Fitting a Minibinder to a Plant ARM Repeat Protein

A helical surface that mixes hydrocarbon with polar groups poses a double problem: a partner must cover the nonpolar side chains without stranding groups that would otherwise hydrogen-bond to water. The target here, an ARM repeat superfamily protein from flowering plants (Mesangiospermae), presented such a surface to a 67-residue minibinder. All structures and outcomes below were computed rather than measured, with binding predicted from a model's score for the interface.

The target sequence was: MTIQNLFASALAHPTSPDVRIAALGAAVNLVQCLSINSDQDKMQDLLPAMMRALTDCLNSGQEASAQEALELLVELAGSESRFLRRQIADVEGAMLQVAEAAQLEDGTRHLAVEFVITLAEARERAPGLMRRLLEI

The starting binder was: SESEAEEIREELKESLDGLKEYVEGNEDKLSESFEEIFKELYEIFEKNGTEKILKVVQNIAIILKNL

Backbone model:
Amino acid sequence: MTIQNLFASALAHPTSPDVRIAALGAAVNLVQCLSINSDQDKMQDLLPAMMRALTDCLNSGQEASAQEALELLVELAGSESRFLRRQIADVEGAMLQVAEAAQLEDGTRHLAVEFVITLAEARERAPGLMRRLLEI
Amino acid sequence: SESEAEEIREELKESLDGLKEYVEGNEDKLSESFEEIFKELYEIFEKNGTEKILKVVQNIAIILKNL
């Protein structure tokens, strides 16, 4: 079993948000310590599963776990924005949907906004995106 | 500092060794071979023994204890 296979399996754990969040934490921290871009590129296949770990928590009403996932993703966006580059529109779109979801707790929505701002600043896209966020 | 980096490396080695002992003591329960994972983790430790790797090991321990 490889690290990537372990993380992919754990991110999709059928019943435990704690296992999913542990897997997300492991993946984020591993990416942050990989200094070679080709090593990070191998881990990019996990990004869809990492996003699904967040949305599974939201869809099951597990907002405390969802906030833990969002905190990890904010950290990733700030430190490793290049890691998100191939799916940038999908990831930003998903976070804007979370930020606009009036049924979610303010803490959850604020973390989603923080993700979008953090990623935009790391990629130097802040002006146009800031205007959209102000309309929410 | 160099002293803080050495303390992190010692803690990481202990954490890796402890996780390996847990896996070896629970082979029937886990029903998987984790030798390749430990080979990968020890290689990353030698290149980059930072606090981030310690958090990776800690999270892997949570995953394995809840399989």
């Amino acid at each position: 079993m490889t690290i990537q296979n372990l993380f992919a399996s754990a991110l999709a754990h059928p019943t435990s948000p704690d296992v999913r969040i542990a897997a997300l934490g492991a993946a984020v921290n591993l990416v942050q310590c990989l200094s070679i871009n080709s090593d990070q590129d191998k881990m990019q296949d996990l990004l869809p599963a990492m996003m699904r770990a967040l949305t599974d928590c939201l869809n099951s009403g597990q907002e405390a776990s969802a906030q833990e996932a969002l905190e990890l993703l904010v950290e990733l966006a700030g430190s490793e924005s290049r890691f998100l580059r191939r799916q940038i529109a999908d990831v930003e779109g998903a976070m804007l949907q979370v930020a606009e979801a009036a049924q979610l707790e303010d803490g959850t929505r604020h973390l989603a906004v923080e993700f979008v701002i953090t990623l935009a600043e790391a990629r130097e896209r802040a002006p146009g995106l800031m205007r959209r966020l102000l309309e929410i | 500092s160099e002293s803080e980096a050495e303390e992190i490396r010692e803690e990481l080695k202990e954490s890796l060794d402890g996780l390996k002992e847990y896996v070896e003591g629970n082979e029937d329960k886990l029903s998987e071979s984790f030798e390749e994972i430990f080979k990968e983790l020890y290689e990353i430790f030698e290149k980059n023994g930072t606090e981030k790797i310690l958090k990776v090991v800690q999270n892997i321990a949570i995953i394995l204890k809840n399989l």

The binder's third helix laid V56, I60, I63 and L64 across a patch formed by the target's L6, F7, A10, A22, A23 and L30, while its second helix met the target's N-terminus. Each round altered the current lead, initially this starting design.

The first round changed K to E at position 20, in the binder's first helix, where the lysine had no lasting contact with the target. The variant scored about level with the current lead and was not kept. The glutamate also stayed clear of the target, and although binder I53 slipped from target C33, the charge reversal seemed tolerable in this setting.

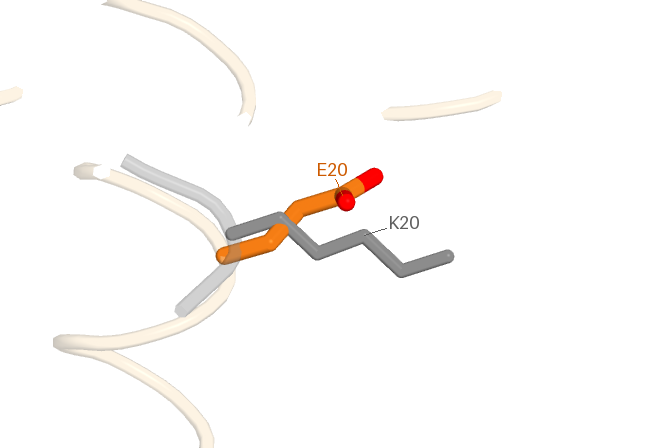
K to E at position 20, with the old side chain gray and the new one orange; target residues, blue in these close-ups, are too distant to appear. Only one of the repeated predictions is pictured each time, with dashes for its possible hydrogen bonds; the text counts only contacts that most of the models share.

Next came E to K at position 32, a second-helix glutamate that rested against target M1. This design ranked lower and was dropped. The lysine found no partner, binder I37 left M1, and binder F34 replaced L64 against target L6. The loss may have reflected this wider shift more than any single contact.

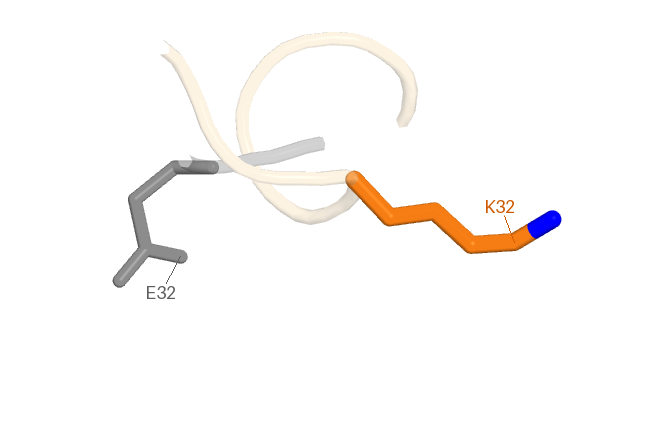
E to K at position 32, with the old binder overlaid on the new pose and no target residue in range.

Round three substituted E to P at position 27, a loop residue that did not engage the target. The result was superior by the score and became the current lead. Proline made no contact either, but binder E40 took over target M1 from E32 and I37 and gained hydrogen bonds to target T2. Proline restricts the backbone, so a stiffer loop may have seated the second helix better.

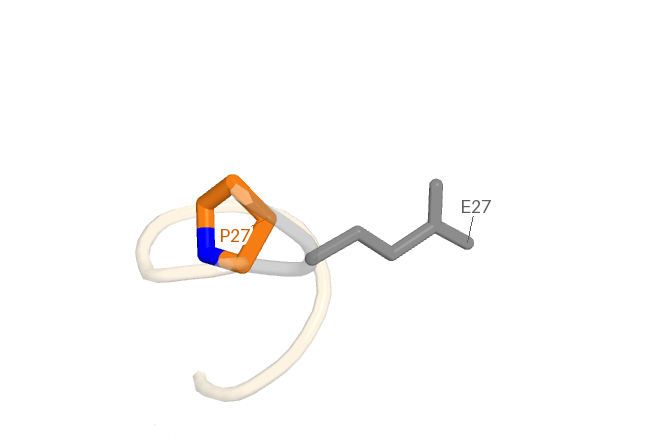
E to P at position 27, with no target residue near enough to draw.

The mutation I to V at position 44 shortened a second-helix side chain that lay against target L30. The ranking was essentially unchanged, and isoleucine stayed. Valine still reached L30, suggesting that the extra carbon was dispensable.

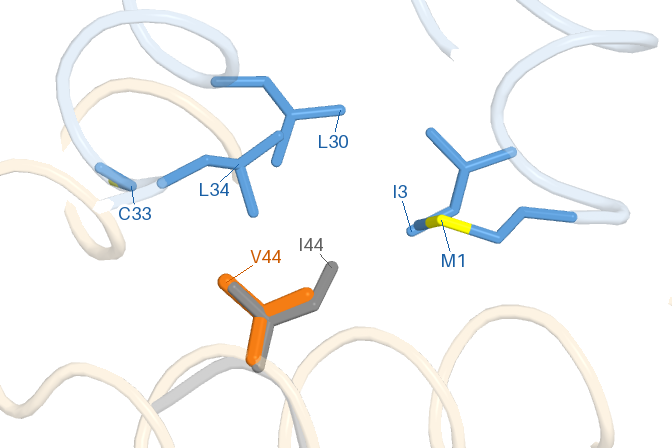
I to V at position 44, beside target M1, I3, L30, C33 and L34.

Round five introduced E to K at position 40. This second-helix glutamate touched target M1, T2 and I3, and hydrogen-bonded to T2 and to the backbone of T2 and I3. The variant was expected to be a far weaker binder and was discarded. Lysine formed a salt bridge with target D39 instead, while binder K47 lost its own bridge to that residue. A carboxylate can accept hydrogen bonds from exposed backbone amides and an ammonium group cannot, which probably cost the binder its hold on the N-terminus.

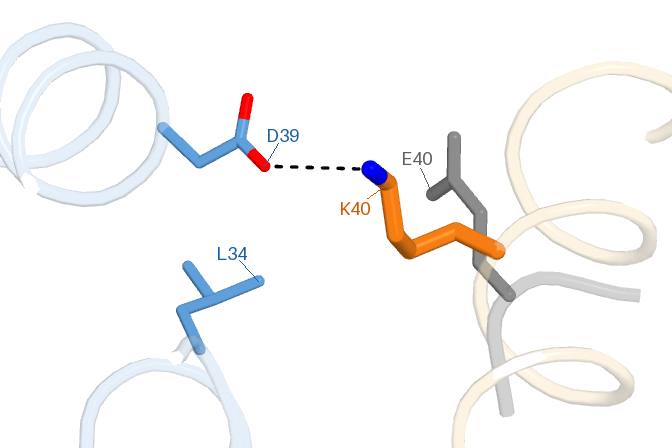
E to K at position 40, with the old binder overlaid on the new pose near target L34 and D39.

In the third helix, I to K at position 53 replaced a residue that only grazed target C33. The design scored far below the current lead. Lysine did lie against C33, but binder E40 lost part of its hold on target M1 and T2. A flexible, charged side chain may have supported the binder's helices less well than isoleucine.

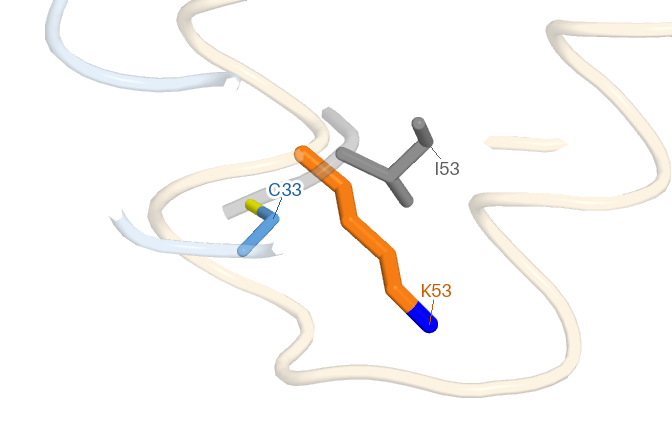
I to K at position 53, next to target C33.

The following round made E to N at position 40, again replacing the glutamate bonded to target T2 and I3. It ranked far lower. Asparagine kept contact with I3 but none of the hydrogen bonds, and binder N48 lost its bonds to target S35. Polarity alone evidently fell short, perhaps because asparagine is shorter and uncharged.

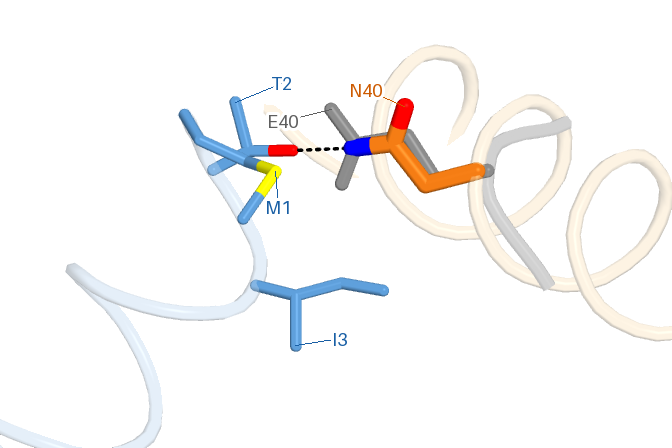
E to N at position 40, facing target M1, T2 and I3.

With E to G at position 40, the side chain spanning the target's first three residues was removed altogether. This variant was far inferior by the score. Glycine held no contact, and binder L41, I44 and K47 lost target I3, L30 and D39, respectively. Glycine can destabilize a helix, but the simplest inference covering all three replacements was that the site needed glutamate's reach and charge.

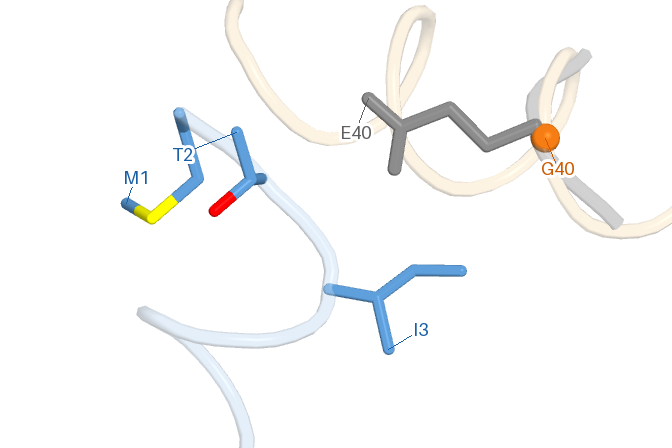
E to G at position 40, shown with target M1, T2 and I3.

Round nine changed V to L at position 23, a first-helix residue that stood apart from the interface. The design was expected to be a stronger binder and became the current lead. Leucine remained off the target, though binder F34 now reached target L6. Leucine favors helices more than valine does and may have improved the binder's internal packing.

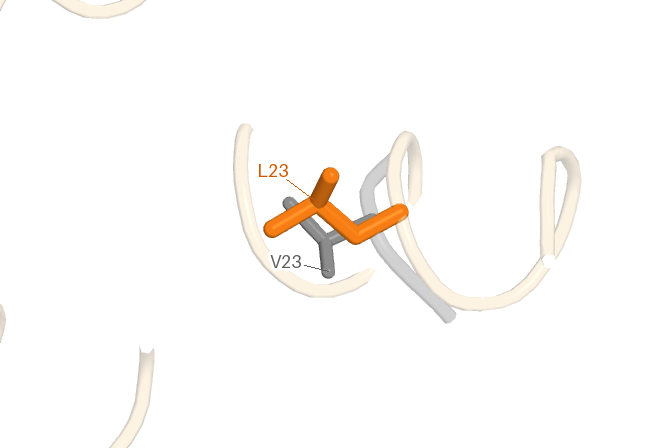
V to L at position 23, with no target residue within view.

The mutation I to L at position 53 exchanged the residue resting on target C33 for its isomer. It scored far below the current lead. Leucine only brushed C33, binder I44 and K47 left target L30 and I36, and binder E40 lost a hydrogen bond to target T2. Since lysine had also fared badly, isoleucine's branched shape seemed to matter beyond its hydrophobicity.

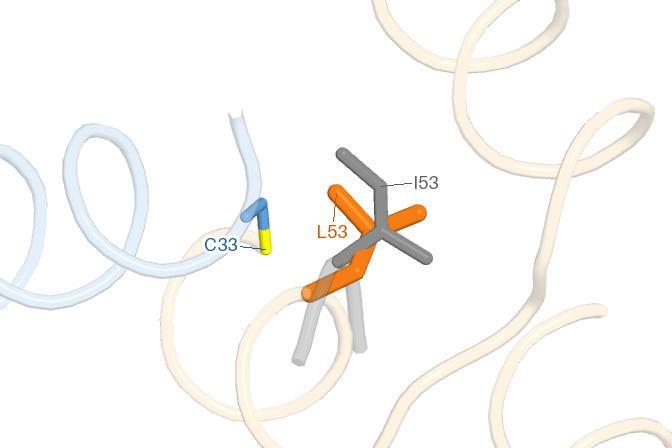
I to L at position 53, alongside target C33.

Round eleven combined E to Y at position 35 and F to V at position 38, both in the second helix, with Q to K at position 58 in the third. None of the original residues had a persistent target contact. The combination ranked higher, and all three mutations were carried forward. The new residues also stayed off the target, but binder I63 gained target L6 and F7, and binder N59 gained target A22 while losing a backbone hydrogen bond to A26. The third helix may have settled more snugly, though no single mutation could be credited.

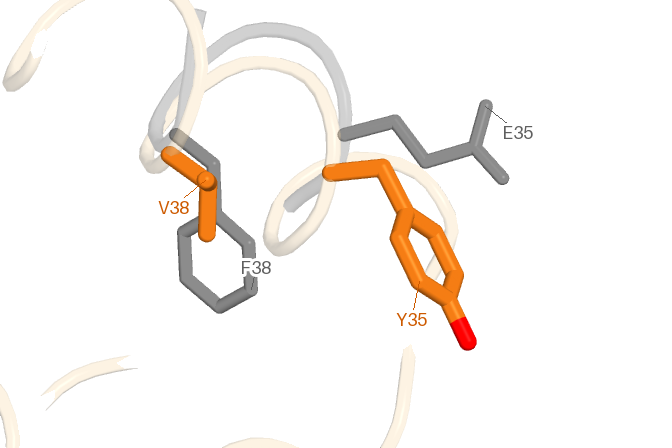
E to Y at position 35 and F to V at position 38, with no target residue close by.

The next round joined E to D at position 24, N to Y at position 48 and I to M at position 53. Binder E24 lay away from the target, I53 touched target C33, and N48, in the second helix, touched C33 and hydrogen-bonded to target S35. The design was far inferior by the score. Aspartate made no contact and methionine retained C33, while tyrosine spread over target C33 through I36 and hydrogen-bonded to D39 instead of S35. Earlier results made position 53 a suspect, but its effect was not isolated.

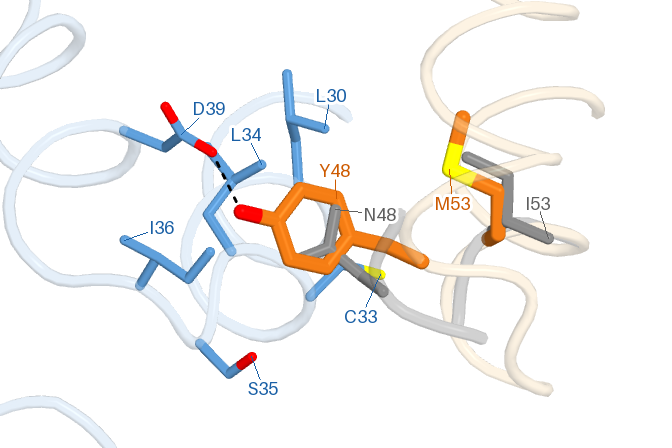
N to Y at position 48 and I to M at position 53, among target L30, C33, L34, S35, I36 and D39.

Round thirteen applied K to E at position 20 to the current lead, where the lysine still made no lasting target contact. This time the variant ranked far lower, and it could not be placed on the target with confidence. The contacts offered no explanation, but a mutation tolerated in the starting sequence had proved costly in a later one.

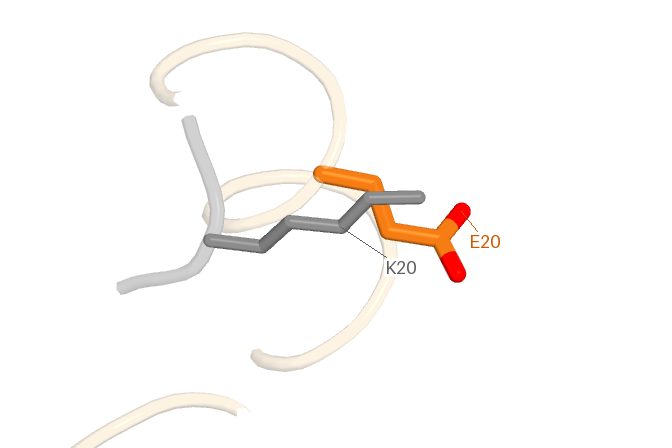
K to E at position 20, with the variant overlaid on the earlier design's pose and no target residue nearby.

On its own, N to T at position 48 replaced the asparagine that touched target C33 and bonded to S35. The variant scored neither clearly above nor below the current lead and was not adopted. Threonine merely skimmed target C33 and L34, so the bonds to S35 appeared expendable, perhaps because water could replace them at this edge.

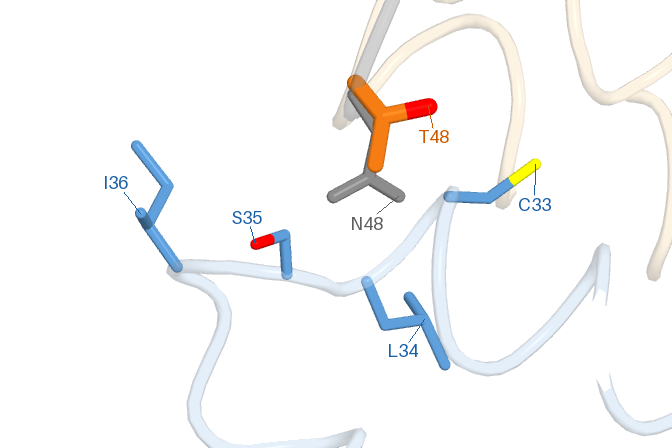
N to T at position 48, near target C33, L34, S35 and I36.

Then I to M at position 44 lengthened the side chain lying against target L30. This design was expected to be a much weaker binder. Methionine kept L30, but binder E40 lost part of its attachment to target T2, and binder K47 left target I36. Given valine's tolerance, the position probably preferred a compact side chain branched at the beta carbon.

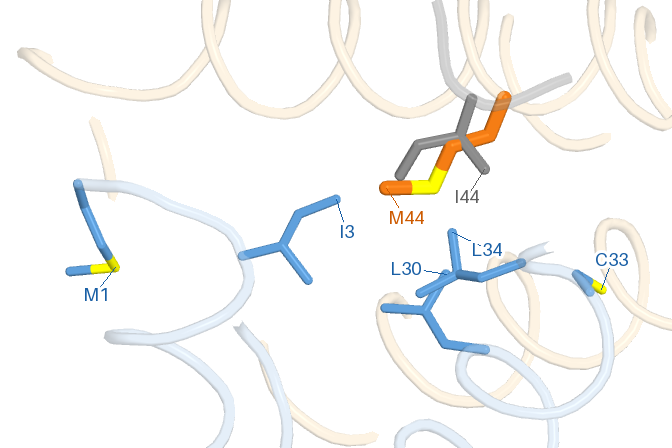
I to M at position 44, amid target M1, I3, L30, C33 and L34.

The mutation I to F at position 62 enlarged a third-helix residue in contact with target A22. Its rank was about the same, and isoleucine was retained. The ring additionally reached target D18 and V19, but extra contact at this margin apparently added little.

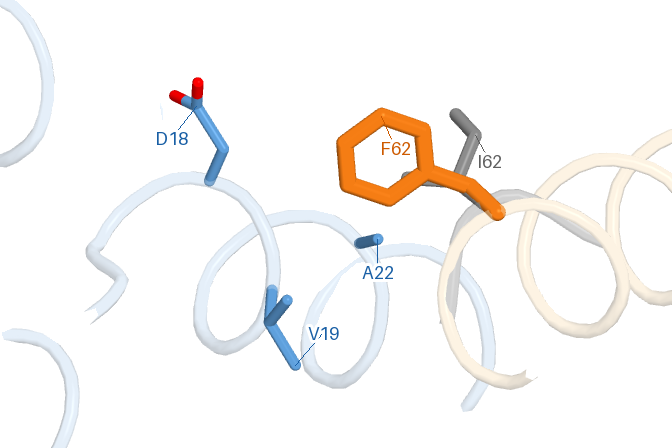
I to F at position 62, against target D18, V19 and A22.

The best design was therefore that of round eleven, which ranked far higher than the start and had a confidently predicted interface. It carried V to L at position 23, E to P at 27, E to Y at 35, F to V at 38 and Q to K at 58.

Its sequence was: SESEAEEIREELKESLDGLKEYLEGNPDKLSESFYEIVKELYEIFEKNGTEKILKVVKNIAIILKNL

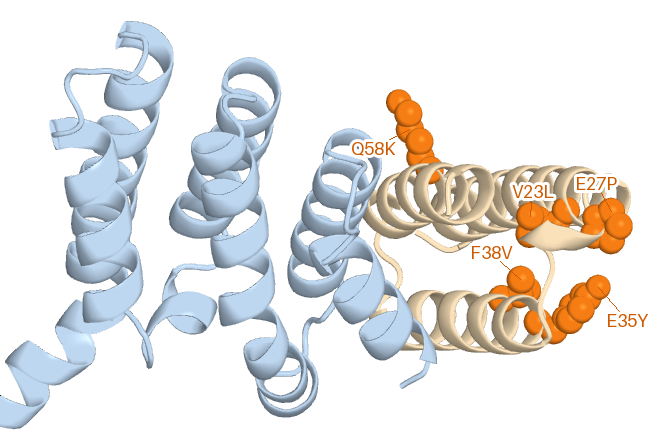
The final complex, with the target pale blue, the binder pale orange and the side chains that differ from the start as orange spheres.

For this target, the predictions favored a nonpolar center held between polar attachments. Binder I37, L41, V56, I60, I63 and L64 covered the patch around target I3, L6, F7 and L30, while binder K47 and K52 paired with target D39 and E75, although none of these binder positions was varied. Among those tested, position 40 called for glutamate to bond with the target's N-terminus, position 53 for isoleucine beside target C33, and position 44 for isoleucine or valine against target L30. Positions 48 and 62 allowed some latitude.

The predictions disfavored lysine, asparagine or glycine at binder position 40, lysine or leucine at 53, methionine at 44, lysine at 32 and, in the final background, glutamate at 20. Every retained mutation lay off the interface, suggesting that this target is best served by preserving the key side chains and refining the scaffold that presents them.